# An antibody Fv against a lipoyl-binding domain

## The starting interface

The starting design was an antibody Fv modelled against a lipoyl-binding domain-containing protein from Burkholderiales. It sat across the target's strands and adjoining loops, with the heavy chain making most of the contact. All structures and binding changes described here came from computational prediction, not laboratory measurement.

Target sequence: MPSIPFTVTGRVIEVLVKPGDAVAAGDAVMTIESMKMEIPLEAEVAGTVAEVLVAAGQDIVEGQNAVVLE

Starting design: VH: EVQLVESGPALVKPTQTLTLTCSFSGFSFSESAVRISWIRQPPGKALEWLALIRHGFDGDYITYSSSLKTRLTISKDTSKSQVVLTMTNMDPVDTATYYCARAYYLRGSRRLVADLWGRGTLVTVSS VL: QPVLTQPPSASGTPGQRVTISCSGSSSIDGIRSVSWYQQVPGTAPKLLIYGNSNRPSGVPDRFSGSKSATSASLAISGLQSEDEADYYCAAFEFSGSAQLVFGGGTKLTVL

Co-folded model of the target and the binder:
């Protein structure tokens, strides 16, 4: 099952998807604070969200998985 | 009743600092992931985005236009439902109508849009 | 960075269908979601289309949007005199930070 990893270290601002949602390539699945800026995390491939592994306010590191696709 | 209103000087001299206030009602920063954005439009010309601010956990999340970021500062006063933009070293080419707008990711669409705009305020930069 | 290019003008007669294109300075495939704004002269812009093809409440269904890998398009069917306005495509660019980018605008004239 493909995963969407974080591309930066920071903190989750807003989660934009839930399990069961369809996403297209390029859709923002959540936004992250890095250096006081809001940066979107985008899906690279289309899929259906199986699981969201993080919550808003959570600290995260680059490479950590954010979302699992079915 | 959901609205945004821009206020500030109609006339600014070259080199002065412009201060604009966006006052909004019918929503608050704390209710959702609302962002306030500033956009300008020189007379007869295209829209140009300036800045965006969102309420954050330990302070505000702010993004500036890359071409203007050294001249811009955006801040908010959550208790007054106001956002303030300052722009330094004004020049006649900065003559424009300045808009504030509400932006957020629409539910279910995962797209950031500016769905509600103020009427704008014209700022003329002239000696 | 990205430049959204629109024709500077378009025209049609009442009842016709017109389209307005929007393309990136490079491939538009880096811009996943296009929105469209209508600006009637002397007024603030109004959101017309978001997420490439969705209409907000209150926008007539004669306005439609689409996007391919190479361009985005706004179509207006059943053209009416009140559609005479400037139309802007826009996108939030996501290379490092979210920035709102507007196209140069298209002035639509209803003949």
């Amino acid at each position: 099952m493909p995963s969407i990893p974080f591309t930066v270290t920071g903190r989750v601002i807003e989660v934009l998807v839930k399990p069961g949602d369809a996403v297209a390539a390029g859709d923002a699945v959540m936004t992250i604070e890095s250096m006081k800026m809001e940066i979107p995390l985008e899906a690279e491939v289309a899929g259906t969200v199986a699981e969201v592994l993080v919550a808003a306010g959570q600290d995260i590191v680059e490479g950590q998985n954010a979302v699992v696709l079915e | 009743e959901v609205q945004l209103v821009e206020s500030g000087p109609a006339l600014v001299k070259p080199t002065q600092t412009l201060t604009l206030t966006c006052s909004f009602s019918g929503f608050s920063f704390s209710e959702s992931a609302v962002r306030i954005s500033w956009i300008r439009q020189p007379p007869g010309k295209a829209l140009e985005w300036l800045a965006l601010i969102r309420h954050g956990f330990d302070g505000d999340y702010i993004t500036y236009s890359s071409s203007l970021k050294t001249r811009l500062t955006i801040s908010k006063d959550t208790s007054k439902s106001q956002v303030v933009l300052t722009m330094t070293n004004m020049d006649p080419v900065d003559t424009a109508t300045y808009y504030c707008a509400r932006a957020y990711y629409l539910r279910g669409s995962r797209r950031l849009v500016a769905d509600l705009w103020g009427r704008g305020t014209l700022v003329t930069v002239s000696s | 960075q990205p430049v959204l290019t629109q024709p500077p003008s378009a025209s049609g007669t009442p009842g016709q269908r017109v389209t307005i294109s929007c393309s990136g300075s490079s491939s538009i495939d880096g811009i996943r979601s296009v929105s469209w704004y209508q600006q009637v002269p002397g007024t603030a812009p109004k959101l017309l289309i978001y997420g490439n093809s969705n209409r907000p409440s209150g926008v007539p269904d004669r306005f439609s949007g689409s996007k391919s890998a190479t361009s985005a398009s706004l179509a207006i069917s059943g053209l009416q005199s009140e559609d005479e306005a400037d139309y802007y495509c826009a996108a939030f660019e996501f290379s490092g930070s979210a920035q709102l980018v507007f196209g140069g605008g298209t002035k639509l004239t209803v003949l």

Binder residues carry the prefix H: for the heavy chain or L: for the light chain, and target residues have no prefix. Numbering is sequential along each chain rather than following an antibody scheme.

Several binder arginines faced acidic target residues. H:R35 in CDR-H1 formed salt bridges with E14 and E38, while in CDR-H3, H:R110 paired with D21 and D27, and H:R111 with D27. In the same loop, H:Y105 lay against L16 and T31.

In CDR-H2, H:R54 rested on I13, H:F57 on R11, and H:Y61 on I13 and E33. H:D58 paired with R11 and, like the framework residue H:I62, made a backbone hydrogen bond with K36. From the light chain, L:R32 met G26, and L:F94 covered P40 and E42.

## The acidic patches and their surroundings

The first candidate, H:R110I, scored below the starting design. Besides its salt bridges with D21 and D27, the arginine had lain along L16 and V17 and hydrogen-bonded to the backbone of A22. The isoleucine variant could not be placed reliably. Isoleucine might suit the hydrophobic neighbors, but it offers neither charge nor side-chain hydrogen bonds, which probably explained the drop.

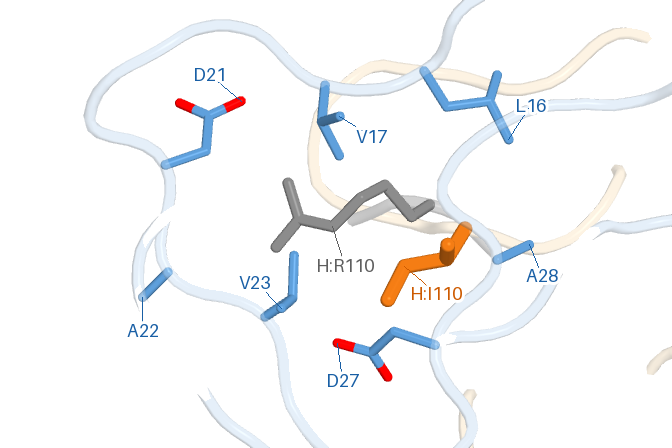
H:R110I is shown with the old side chain in gray, the new one in orange, and target residues including L16, V17, D21 and D27 in blue. The close-ups each come from a single predicted structure, whose polar contacts are dashed; a bond that most other predictions lack is treated as absent in the text.

L:F94A, in CDR-L3, left predicted binding about the same and was not kept. The ring had covered P40 and E42, whereas alanine only grazed E42. Meanwhile, H:R111 switched its salt bridge from D27 to E42. The aromatic contact appeared dispensable, perhaps because nearby side chains could rearrange.

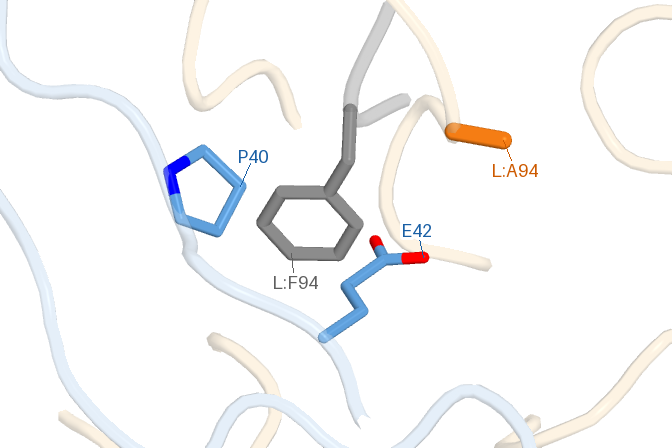
L:F94A is shown beside target residues P40 and E42.

The calculation was also indifferent to H:D60E, and aspartate stayed. Either acid made only glancing contact with K36, so lengthening this CDR-H2 side chain produced no salt bridge to the lysine.

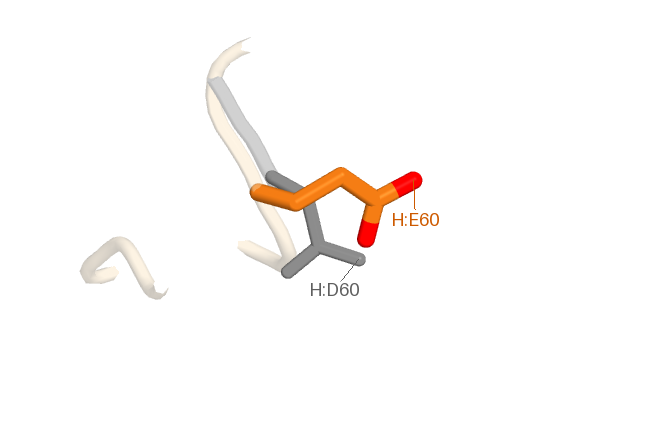
H:D60E is shown with no target residue close enough to be drawn.

H:R35S was predicted to diminish binding. Arginine had bridged E14 and E38, and with serine the model found no dependable arrangement of the complex. A short, neutral side chain presumably could neither reach these glutamates nor offset their charge.

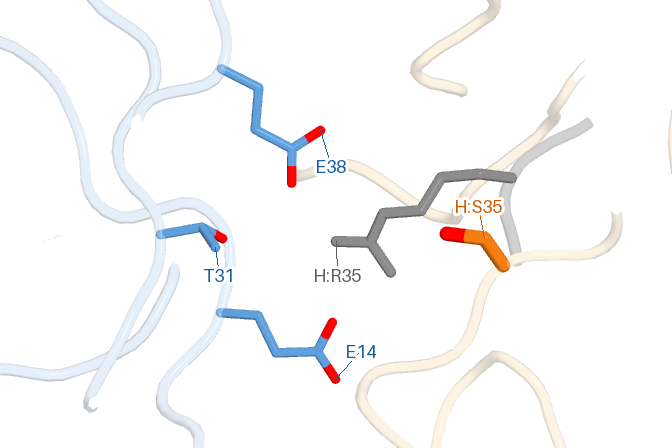
H:R35S is shown with target residues E14, T31 and E38.

The pair H:A33R + L:G96Y was disfavored by the calculation. The original alanine had just brushed E14, and the glycine I39, but the new contacts were too uncertain to read. Larger side chains may have crowded the interface, or CDR-L3 may have needed glycine's flexibility there. Neither substitution could be blamed alone, and the starting design remained the best design so far.

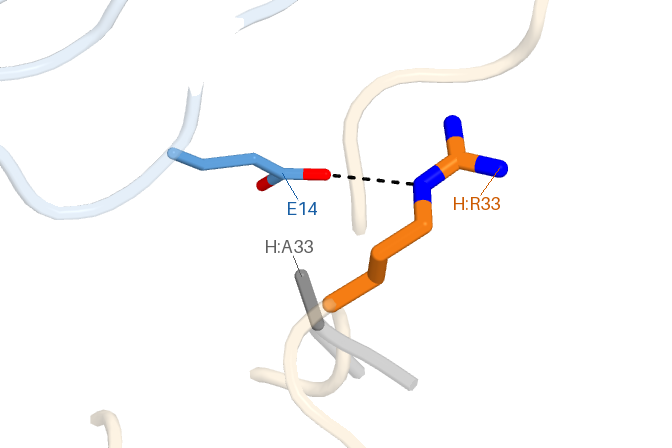
H:A33R is shown near target residue E14.

## The light-chain edge

L:R32A scored about level with the starting design and was set aside. Alanine rested against G26 just as arginine had, suggesting that this CDR-L1 contact required neither length nor charge.

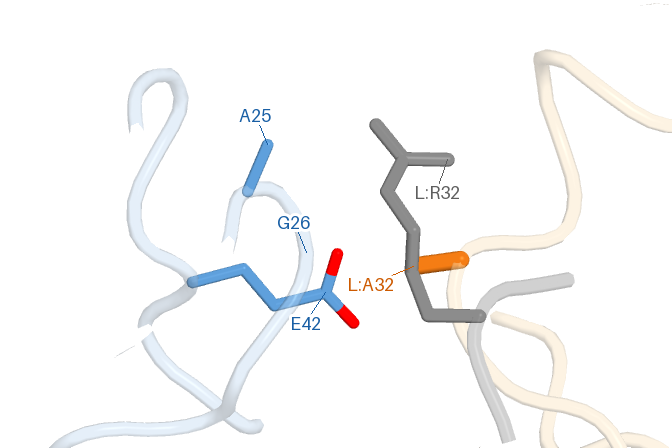
L:R32A is shown with target residues A25, G26 and E42.

L:S97G + L:A98I scored above the starting design. At L:97, serine had skimmed M37, and glycine lightly touched both M37 and E38. At L:98, alanine's marginal contact with E38 became real packing with isoleucine. Elsewhere, H:R54 gained a salt bridge with E14. H:R110 lost its salt bridge with D27 but settled against D21 and hydrogen-bonded to the backbone of L16.

Glutamate has a nonpolar stretch below its charged tip, which isoleucine can cover, and glycine may have helped the loop adjust. Their separate contributions were unknown, and both were carried forward in the best design so far.

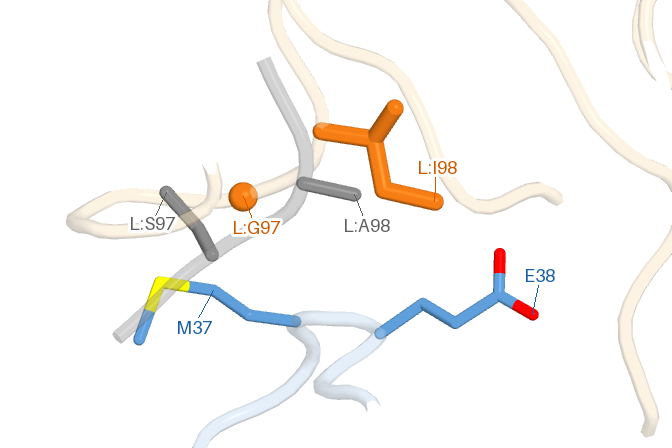
L:S97G + L:A98I is shown beside target residues M37 and E38.

## CDR-H3 and the target loop around D27

H:R111S scored far below the best design so far. The arginine had lain against G26, hydrogen-bonded to the backbones of A25 and G26, and formed a salt bridge with D27. With serine, no trustworthy binding geometry emerged. Arginine's guanidinium group can engage backbone carbonyls and a carboxylate at once, a role serine was probably unable to fill.

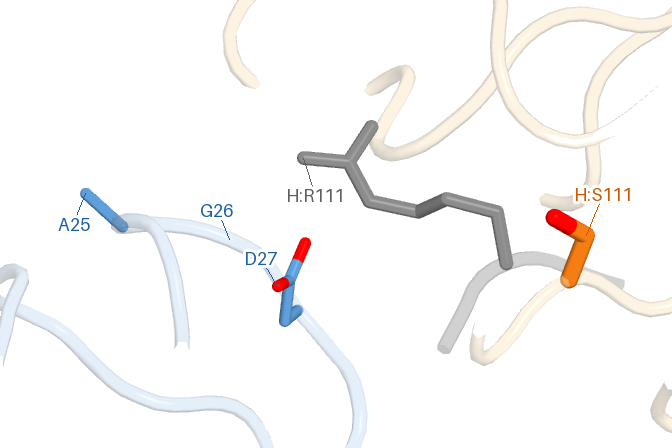
H:R111S is shown with target residues A25, G26 and D27.

H:S109P was predicted to boost binding and joined the best design so far. Serine had only grazed D27, and proline made similarly faint contact with A24 and D27. The clearer change was next door, where H:R110 gained packing against L16 and a backbone hydrogen bond with D27. Proline restricts the backbone, so it may have held CDR-H3 in a shape that presented its neighbor better.

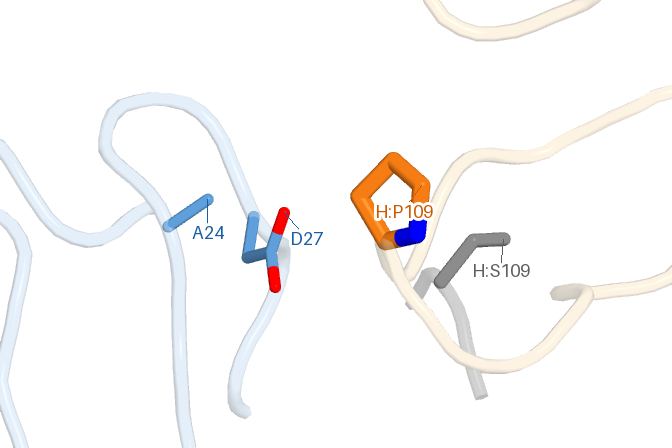
H:S109P is shown beside target residues A24 and D27.

## The heavy-chain loops over the target's strands

H:Y61T made no appreciable difference to predicted binding and was not adopted. Tyrosine had spread across I13, E33, K36, M37 and E38, with a hydrogen bond to E33, while threonine retained only M37. However, H:R54 moved onto I13 and exchanged its salt bridge with E14 for one with E33. By taking over some of the tyrosine's partners, it may have compensated for the missing ring.

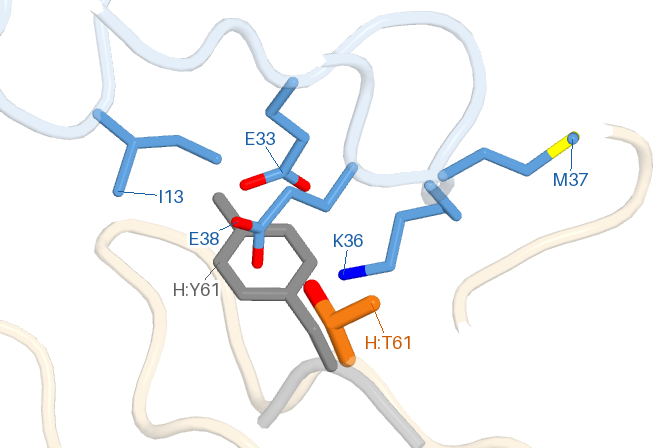
H:Y61T is shown with target residues I13, E33, K36, M37 and E38.

H:Y104R scored on a par with the best design so far, which stayed unchanged. Neither residue touched the target consistently. Here too H:R54 left E14 for I13 and E33, while H:Y61 lost its packing on I13 and its hydrogen bond to E33, and H:R110 regained its salt bridge with D27. These shifts may have balanced out, and the added charge found no partner of its own.

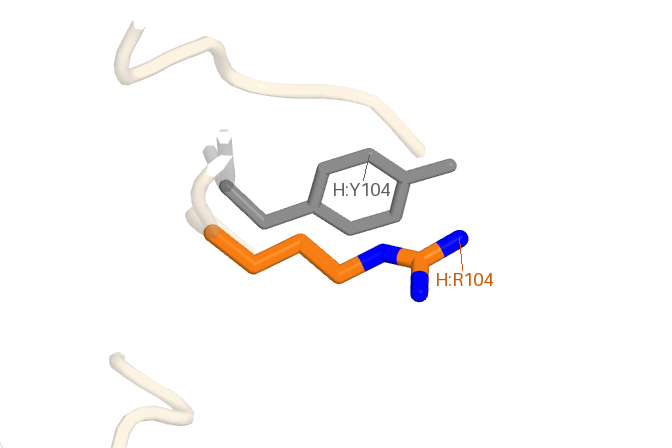
H:Y104R is shown without target residues, none being near enough to draw.

The calculation strongly disfavored H:R35H + H:R54K. Each arginine had formed salt bridges with both E14 and E38. Histidine made only a hydrogen bond to E38, while lysine kept the E14 salt bridge and still leaned on E38 without pairing with its charge. H:S32 and the backbone of H:A33 gained hydrogen bonds to E14, but H:Y61 came away from M37 and E38.

The likely cost was the thinning of the charged network, especially at E38. This agreed with the result for H:R35S, although the lysine's share of the loss could not be separated.

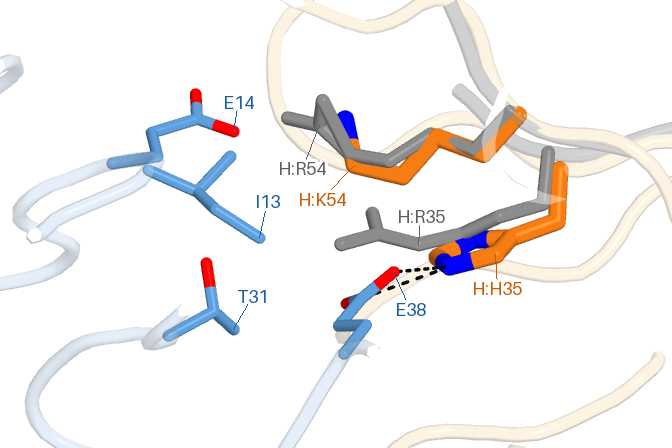
H:R35H + H:R54K is shown with target residues I13, E14, T31 and E38.

H:F57L + H:Y105W was predicted to diminish binding sharply. Phenylalanine had lain against R11, I13 and the target's G57, whereas leucine held no lasting contact. Tryptophan kept the tyrosine's partners L16, A28 and T31, and H:Y61 lost its packing against K36 and M37. Lost CDR-H2 packing was a plausible cause, but a poorer fit of the bulkier tryptophan could not be excluded.

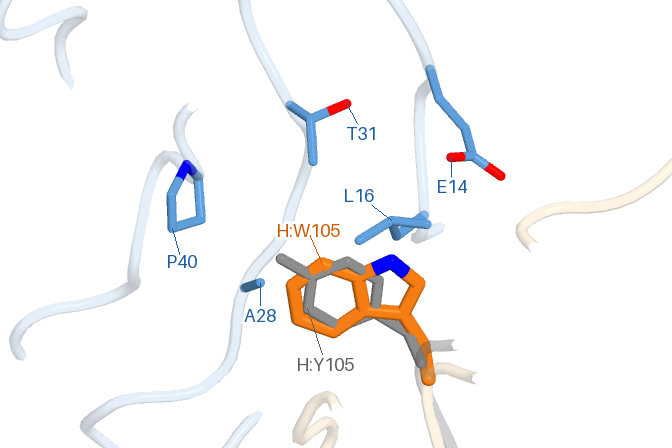
H:Y105W is shown among target residues including L16, A28 and T31.

## The periphery in CDR-H2 and CDR-L2

With H:G59D, predicted binding was essentially unchanged, so glycine was retained. Glycine had made no consistent contact, and aspartate came only to the edge of K36, without forming a salt bridge. Across the interface, L:R32 gained contact with G26 and a hydrogen bond to the backbone of A43, with no evident net benefit.

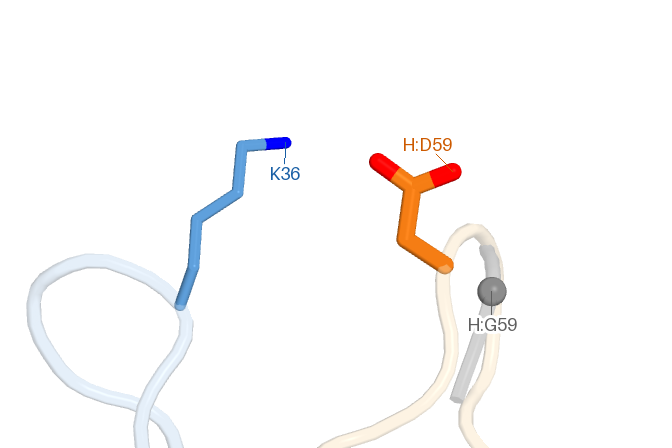
H:G59D is shown near target residue K36.

L:N54Y scored above the best design so far and was kept. Neither asparagine nor tyrosine at this CDR-L2 position made steady contact with the target, so the contacts did not explain the gain.

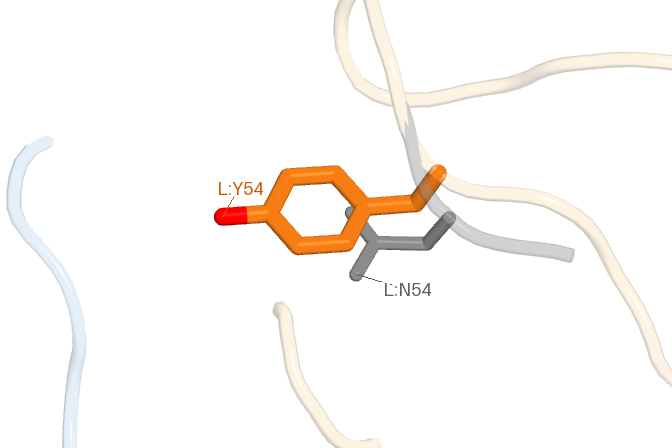
L:N54Y is shown with no target residue within drawing distance.

## The whole interface

The best design overall combined L:S97G + L:A98I + H:S109P + L:N54Y. It scored far above the starting design, and its interface was predicted with confidence.

Final design: VH: EVQLVESGPALVKPTQTLTLTCSFSGFSFSESAVRISWIRQPPGKALEWLALIRHGFDGDYITYSSSLKTRLTISKDTSKSQVVLTMTNMDPVDTATYYCARAYYLRGPRRLVADLWGRGTLVTVSS VL: QPVLTQPPSASGTPGQRVTISCSGSSSIDGIRSVSWYQQVPGTAPKLLIYGNSYRPSGVPDRFSGSKSATSASLAISGLQSEDEADYYCAAFEFSGGIQLVFGGGTKLTVL

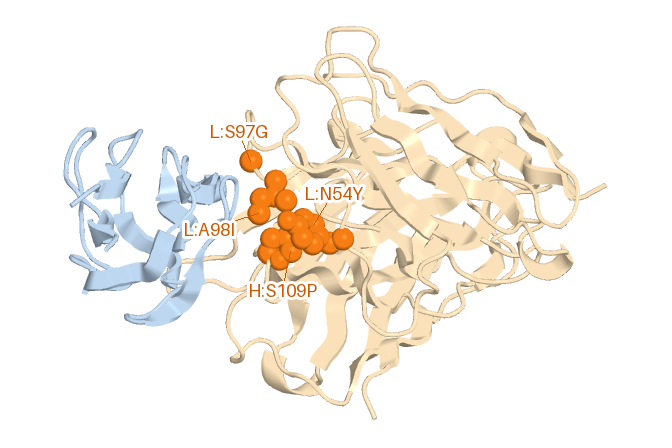
The final complex is shown with the target in pale blue, the binder in pale orange, and the side chains that differ from the start as orange spheres.

Against this target, the predictions favored long, positively charged side chains placed at the acidic patches. H:R35 and H:R54 engaged E14 and E38, while H:R110 and H:R111 engaged D21, D27 and the nearby backbone. Single substitutions supported arginine at H:35, H:110 and H:111, whereas H:54 was changed only as part of a pair.

Around these residues, the calculation favored proline at H:109, glycine at L:97 together with a hydrophobic isoleucine at L:98, and, for unclear reasons, tyrosine at L:54. It also preferred keeping H:F57 and H:Y105 to replacing them jointly with leucine and tryptophan. Smaller side chains were tolerated individually at H:61, L:32 and L:94.

The changes to avoid, by these predictions, were replacing the heavy-chain interface arginines with shorter or neutral residues and introducing arginine at H:33 together with tyrosine at L:96. Extra charge without a firm partner, as at H:59 or H:104, brought no predicted gain.